The binder covers a patch of ketosteroid isomerase where a helix lies beside a strand and the loop leading into it. Alanine, leucine, methionine, valine and phenylalanine give the patch a nonpolar middle, bordered by glutamines and charged side chains. The strand and loop also offer backbone groups for hydrogen bonding.

The target sequence is MTADPTADPTAGAPGTATDGTPVADTTRAVVQQFLAARMAGDTGRLTELFADEVDWLLAENPAVPWIRPRTTGAECAAQAEELAAHTVPEEARASVDAFLVDGTDAVLTGHVSGTVRATGKTFEGPFALRLTVENGRITRHHLYENSVSIAEACTP

The starting design, a minibinder of 92 residues, is SEVRAKLVMYKQMMEIYVFFLKQEESDDPLLERLIKDAEEIVEKIEDAIENIYNNPPEGIKEGAKLVKALTEDGPEKKIIEEIEAYRNKFAQ

Folding the sequences together gives this model.
């Protein structure tokens, strides 16, 4: 970091984009749009918000039909539809209790619950989601969740 | 029902909007109005869901009107658009 952070107020400055907007403001806005689209089930919007290639992380969970490796933005957006298809939408709940932004990175924490259609069993647990936003699109989606609860709900 | 499922989805979306609007550190009267309007939409949706449960034939009809107002052409849709425009000024 330079000794005078105001010496270059434009495109070279850490934490600002080329037009002078703080990078964190852009990160926050994109993540907020992503969460709203996710809650509304708007897969078209989700696809637009993901980059063409995404660093996707979600622990392997073979009992869970919507969990598999994903790489493209379209594949990443499709998980929302797949989860909705395997669950009871009227019983789905999600909440966010923290939202932290540092530059291009964001971390959310909260709680999710749902009911698996095939088994009638419920899952619930805390989650953490790390997102990275570059050029107005999500390039990283790392989800940490209660894999045991979800696997048990998907098991007859 | 499809009506109830849509209302639950929109309730969650609106709750997220309230959460994010309240995180703004501002005394902007527009922000205060949007928070209040968003909270009123949440209450309307909660009442509609309860009415579907308690009064299924009429509750479903009234709930469908609210879904239309949220998704197509109604005052709730316009409020959602205002909230989205307010939040999008930093996403450009």
């Amino acid at each position: 970091m330079t000794a005078d952070p105001t010496a270059d107020p434009t495109a070279g400055a850490p934490g600002t984009a080329t037009d002078g907007t703080p990078v964190a403001d852009t990160t926050r806005a994109v993540v907020q749009q992503f969460l709203a689209a996710r809650m509304a089930g708007d897969t078209g919007r989700l696809t637009e918000l993901f980059a063409d290639e995404v660093d996707w992380l979600l622990a392997e969970n073979p009992a869970v039909p919507w969990i598999r490796p994903r790489t493209t933005g379209a594949e990443c957006a499709a998980q929302a539809e797949e989860l909705a298809a395997h669950t009871v939408p009227e019983e789905a709940r999600a909440s966010v209790d923290a939202f932290l932004v540092d530059g291009t990175d964001a971390v959310l924490t909260g709680h999710v619950s749902g009911t698996v259609r095939a088994t009638g069993k419920t899952f619930e647990g805390p989650f953490a989601l790390r997102l990275t936003v570059e050029n107005g699109r999500i390039t990283r989606h790392h989800l940490y969740e209660n894999s045991v609860s979800i696997a048990e709900a998907c098991t007859p | 029902s499809e009506v109830r499922a849509k209302l639950v989805m929109y309730k969650q979306m609106m709750e997220i909007y309230v959460f994010f609007l309240k995180q703004e550190e501002s005394d902007d009267p527009l922000l205060e109005r949007l928070i209040k309007d968003a909270e009123e939409i949440v209450e309307k949706i909660e009442d509609a869901i309860e009415n579907i449960y308690n009064n299924p034939p009429e509750g479903i009809k009234e709930g469908a009107k609210l879904v239309k107002a949220l998704t197509e052409d109604g005052p709730e849709k316009k409020i959602i658009e205002e909230i989205e425009a307010y939040r999008n000024k930093f996403a450009q």

All structures and effects described here are computed by a predictive model, and none is confirmed by experiment.

The binder's first helix makes most of the initial contacts. Its S1, R4, A5 and V8 gather around the target's loop residue E90, and its Q12 hydrogen-bonds to the backbone of target A94. Binder M9, M13, Y17 and F20 meet the target helix, while I16 and F19 lie against the strand. Near the binder's other end, R87 and N88 hydrogen-bond to target Q32 and Q33, respectively. Edits always refer to the binder, and each mutant is compared with the parent sequence, the best design up to that point.

S1K+V8M is predicted to impair binding. In the parent sequence, the backbone of S1 hydrogen-bonds to target E90, and V8 rests against the same glutamate. The mutant cannot be placed on the target with confidence, so its contacts are unknown. A longer side chain at position 8 may fit poorly beside the loop, but either edit could be responsible.

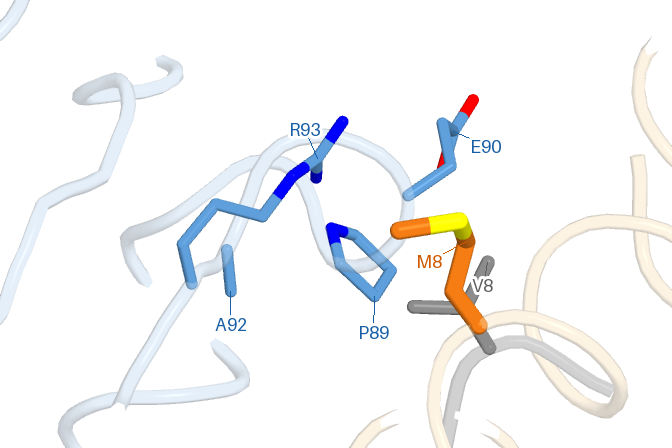
V8M beside target P89, E90, A92 and R93, with the old side chain in gray, the new one in orange and target residues in blue. Each close-up shows one of several predicted models, with close polar atoms joined by dashes; the text follows the consensus of the predictions, so the two can differ.

A5Y+F19V is expected to be a weaker binder. The small A5 sits against target P89 and E90, while the ring of F19 spans the target strand from V96 to F99. No reliable arrangement emerges for the mutant. Tyrosine could crowd the loop and valine could leave the strand uncovered, and the two effects cannot be separated.

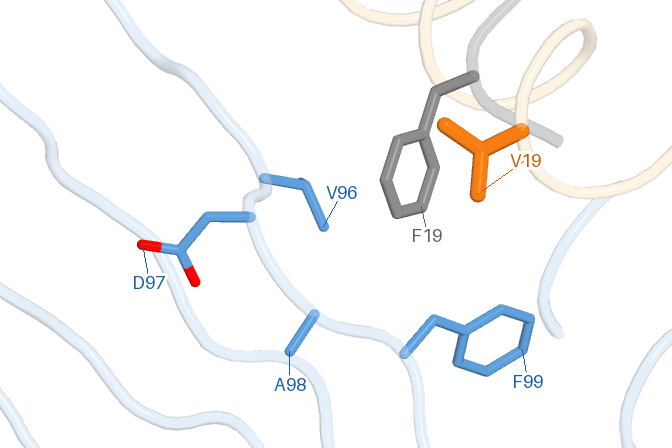
F19V beside target V96, D97, A98 and F99.

F20L gives a predicted loss. The phenylalanine touches Q32 and L35 on the target helix and F99 on the strand, and with leucine the binder's position becomes uncertain. Since both side chains are nonpolar, the reach and flat face of the ring probably matter for bridging the two elements.

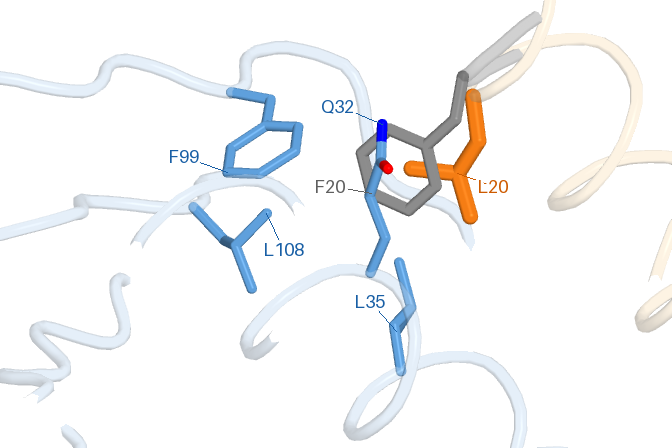
F20L among target Q32, L35, F99 and L108.

K11L is predicted to improve binding. Neither lysine nor leucine at this first-helix position keeps a steady contact with the target, and binder M13 loses its packing against target A36, so the contacts do not explain the gain. Leucine may help stabilize the binder's own helix. The edit enters the parent sequence.

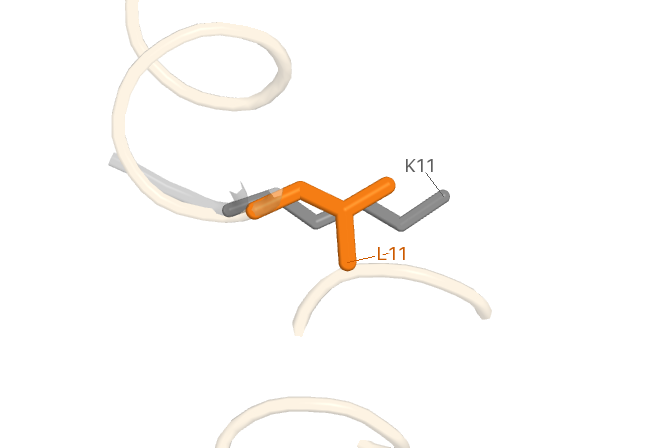
K11L, with no target residue close enough to be drawn.

F20L, now in the presence of L11, is predicted to be harmful. Removing the ring that joins target Q32, L35 and F99 again leaves no dependable model of the complex. The preference for phenylalanine over leucine holds in both backgrounds, and F20 stays.

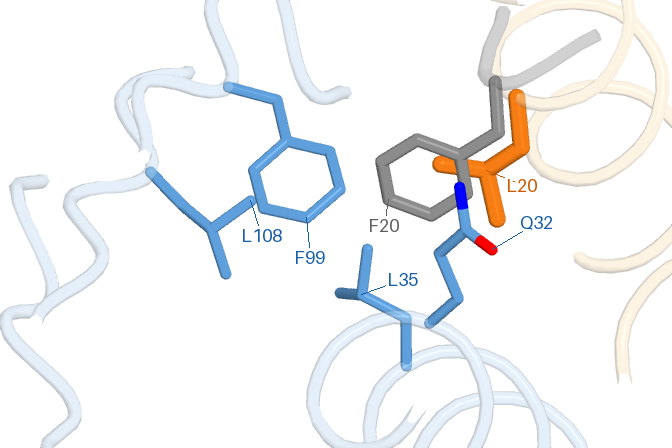
F20L with target Q32, L35, F99 and L108 around it.

M13I brings a predicted gain. Methionine at this first-helix position only grazes target M39, whereas isoleucine packs against both M39 and A40. Isoleucine carries its bulk close to the backbone and has fewer conformations to give up, which plausibly suits a nonpolar surface so near at hand. I13 is carried forward.

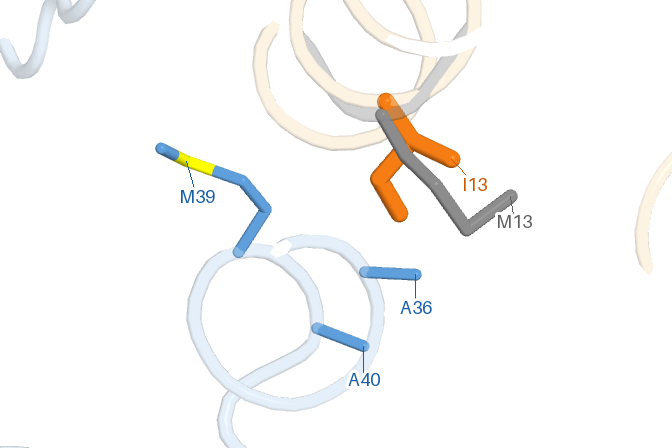
M13I facing target A36, M39 and A40.

R4L is predicted to be helpful. In the current parent sequence, this arginine near the start of the first helix simply packs against target E90, and leucine does the same. The contacts therefore offer no clear reason for the gain, though they suggest that nonpolar contact is enough here, even beside a glutamate. The parent sequence now carries R4L+K11L+M13I.

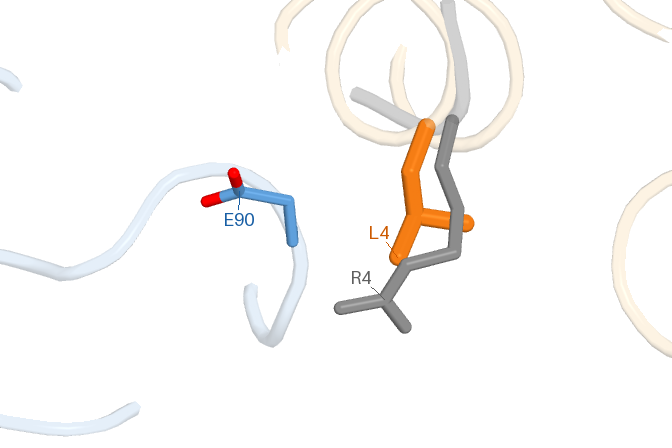
R4L next to target E90.

I16W produces a large predicted loss. I16, in the middle of the first helix, now rests on target L35 and M39. Tryptophan keeps both, reaches target A94 and V96, and hydrogen-bonds to the A94 backbone. Binder M9, Q12 and F20 also gain contacts, with target M39, A92 and L108 respectively. These additions do not account for the result. One possibility is that the bulky indole fits between helix and strand only by straining the interface.

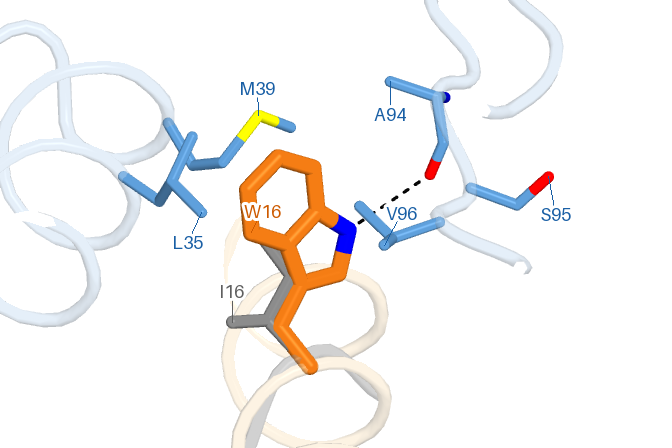
I16W among target L35, M39, A94, S95 and V96.

L4H+F19I is expected to be a much weaker binder. Histidine packs on target E90 as leucine does, but isoleucine holds only V96 of the target stretch from V96 to F99 that phenylalanine covers. Binder Q23 comes to touch target F99, and binder Y17 loses target A36. Reduced coverage of the strand may contribute, as may the more polar histidine, but this pair does not isolate either.

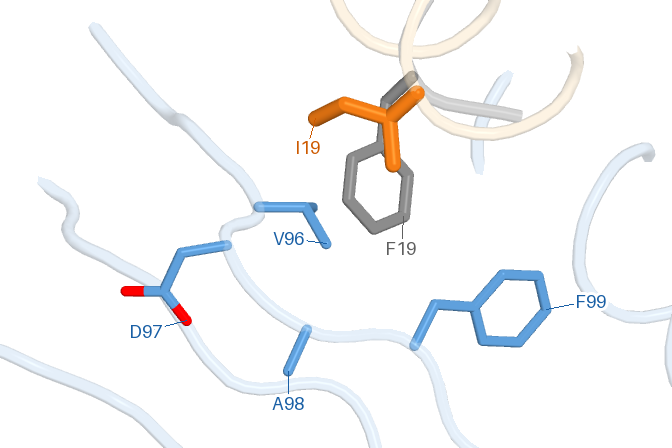
F19I along target V96, D97, A98 and F99.

I16M is predicted to leave binding about the same. Methionine retains target L35 and M39 and adds A36. Binder Q12 exchanges its packing on target M39 for a hydrogen bond to the A92 backbone, and binder F90 settles against target D25. The site seems to accept a flexible nonpolar chain of similar volume without benefiting from it, and the parent sequence keeps I16.

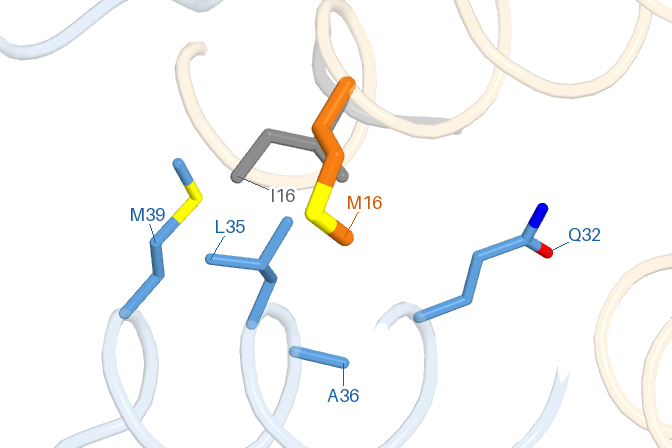
I16M near target Q32, L35, A36 and M39.

A91G is predicted to be harmless, with no real gain. In the binder's terminal loop, alanine only brushes target A29 and Q33, and glycine is just as loosely associated with target D25, T26 and A29. The methyl group appears to contribute little, and the edit is not retained.

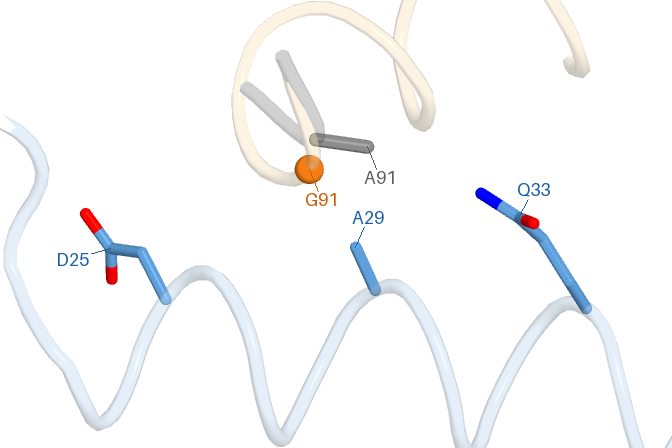
A91G near target D25, A29 and Q33.

S1K+Q12Y is predicted to impair binding severely. In the parent sequence, the S1 backbone bonds to target E90, while Q12 packs on target M39 and R93 and hydrogen-bonds to the A94 backbone. The mutant has no well-defined placement. A rigid aromatic ring may be unable to stand in for the amide so close to the strand. However, S1K also appears in the earlier predicted loss with V8M, so tyrosine cannot be singled out.

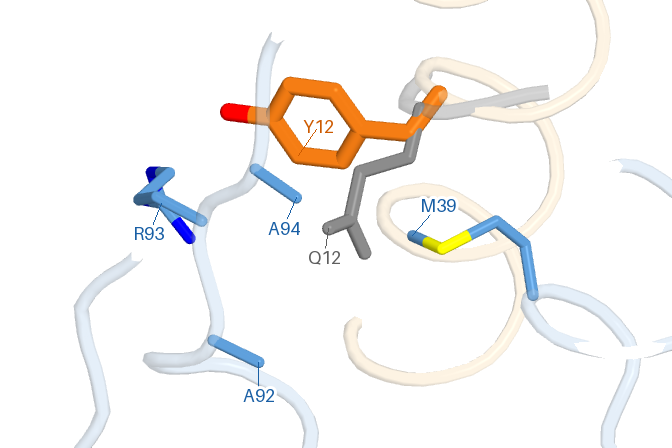
Q12Y beside target M39, A92, R93 and A94.

Q12K+F90Y makes little predicted difference. Lysine preserves the packing on target M39 and R93 but lacks the bond to A94. In the terminal loop, F90 only skims target D25, and tyrosine finds no lasting contact. Binder I16 meanwhile shifts from target L35 to V96. Unless the edits offset each other, the glutamine's hydrogen bond seems dispensable when a slender chain maintains the packing. Neither edit is kept.

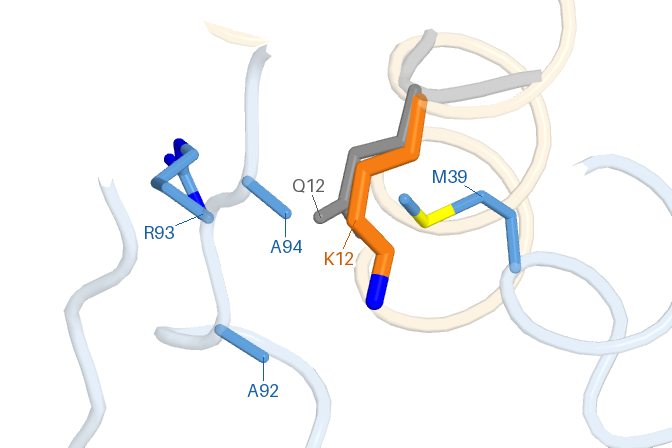
Q12K beside target M39, A92, R93 and A94.

F19I+R87S is expected to bind about as well as the parent sequence, which stays unchanged. Isoleucine again touches only target V96, while serine on the fourth helix hydrogen-bonds to target Q32, where arginine packs in the parent sequence. Binder Y17 gains target Q32, binder F20 gains target R28 and V31, and binder V8 loses target E90. The new contacts along the target helix may compensate for those lost on the strand. Alternatively, F19I may cost little, and histidine may account for much of the predicted loss in L4H+F19I.

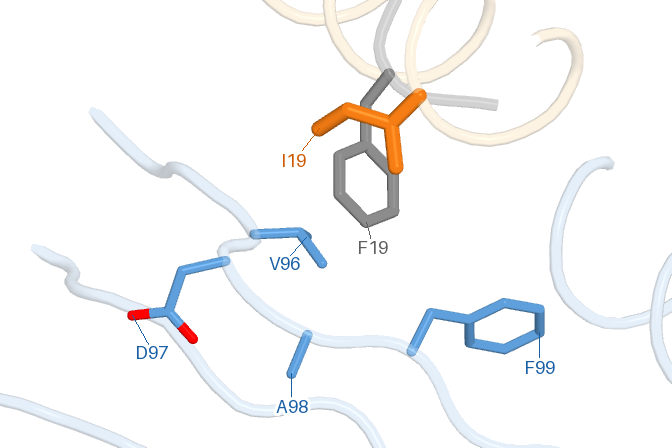
F19I opposite target V96, D97, A98 and F99.

Q12N+I16L is expected to be a stronger binder. Asparagine, one methylene shorter than glutamine, gives up target M39 but keeps the A94 backbone bond and the packing on R93, and adds hydrogen bonds to R93 and the A92 backbone. Leucine holds target L35 and M39 and extends to A36 and V96, linking helix and strand.

Neighbouring contacts change too. Target R93 leaves binder V8, packs against binder L11 and forms a salt bridge with binder E15, while binder Q23 hydrogen-bonds to the backbone of target F99. The shorter amide and the differently branched leucine may together seat the first helix more snugly along the strand, although neither is tested alone. Both enter the parent sequence.

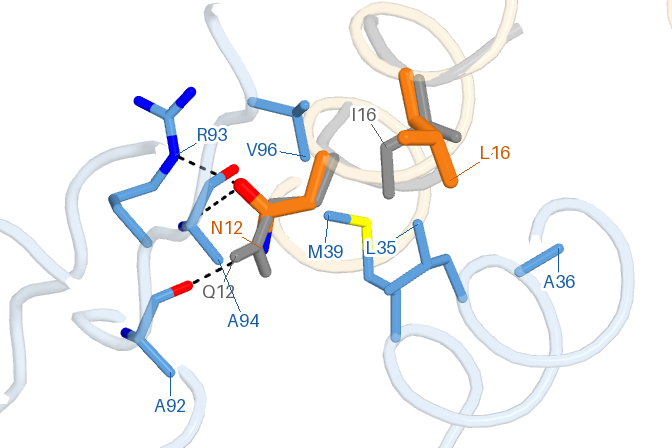
Q12N+I16L among target L35, A36, M39, A92, R93, A94 and V96.

F90K is predicted to be neutral. F90 now packs against target T21 and D25, whereas lysine makes only glancing contact with D25 despite its opposite charge. Binder N88 also loses its packing on target Q33. These peripheral contacts appear to count for little, and the parent sequence keeps F90.

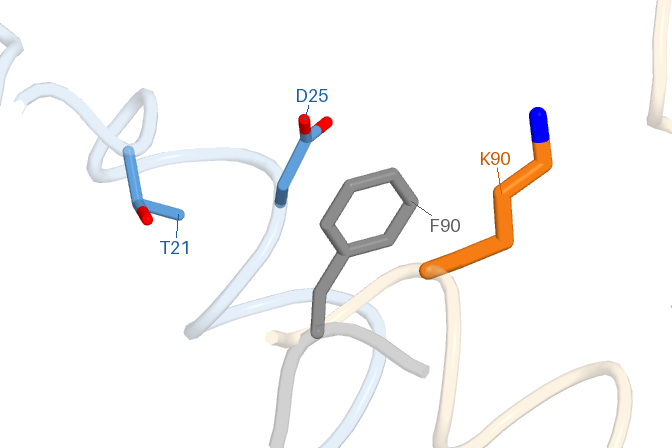
F90K near target T21 and D25.

The best design overall carries R4L+K11L+Q12N+M13I+I16L. It is predicted to bind far better than the starting design, and its interface is modelled with confidence.

Its sequence is SEVLAKLVMYLNIMELYVFFLKQEESDDPLLERLIKDAEEIVEKIEDAIENIYNNPPEGIKEGAKLVKALTEDGPEKKIIEEIEAYRNKFAQ

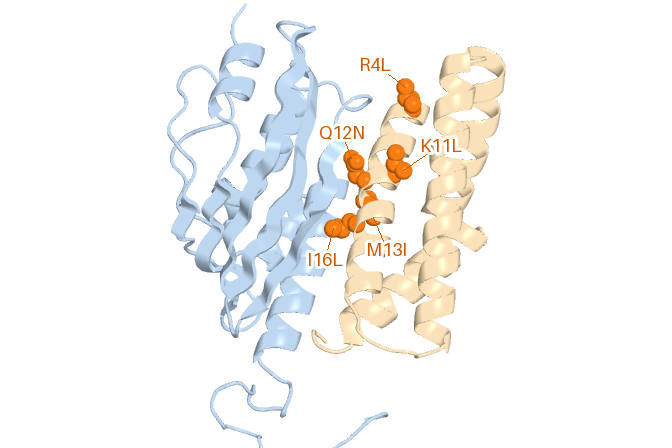
The whole final complex, with the target in pale blue, the binder in pale orange and the side chains that differ from the start as orange spheres.

For this target, the predictions favor a binder helix that lays nonpolar side chains across both the helix and the strand. Position 13 prefers isoleucine to methionine against target M39 and A40. Position 16 suits a medium-sized nonpolar residue, with leucine in the best design, and position 20 favors a phenylalanine bridging target Q32, L35 and F99. Phenylalanine at 19 covers the strand broadly, although isoleucine is tolerated alongside R87S. Beside this core, a short amide at 12, paired with L16, bonds to the target backbone at A92 and A94, while binder L11 and E15 engage target R93. Leucine at 4 is preferred to arginine beside target E90, and binder positions 90 and 91 tolerate the changes tried.

The predictions argue against tryptophan at 16 and leucine at 20, and against the pairs S1K+V8M, A5Y+F19V, L4H+F19I and S1K+Q12Y, whose individual effects remain unresolved. Overall, they favor side chains whose size and shape match the site over those that merely touch more of it.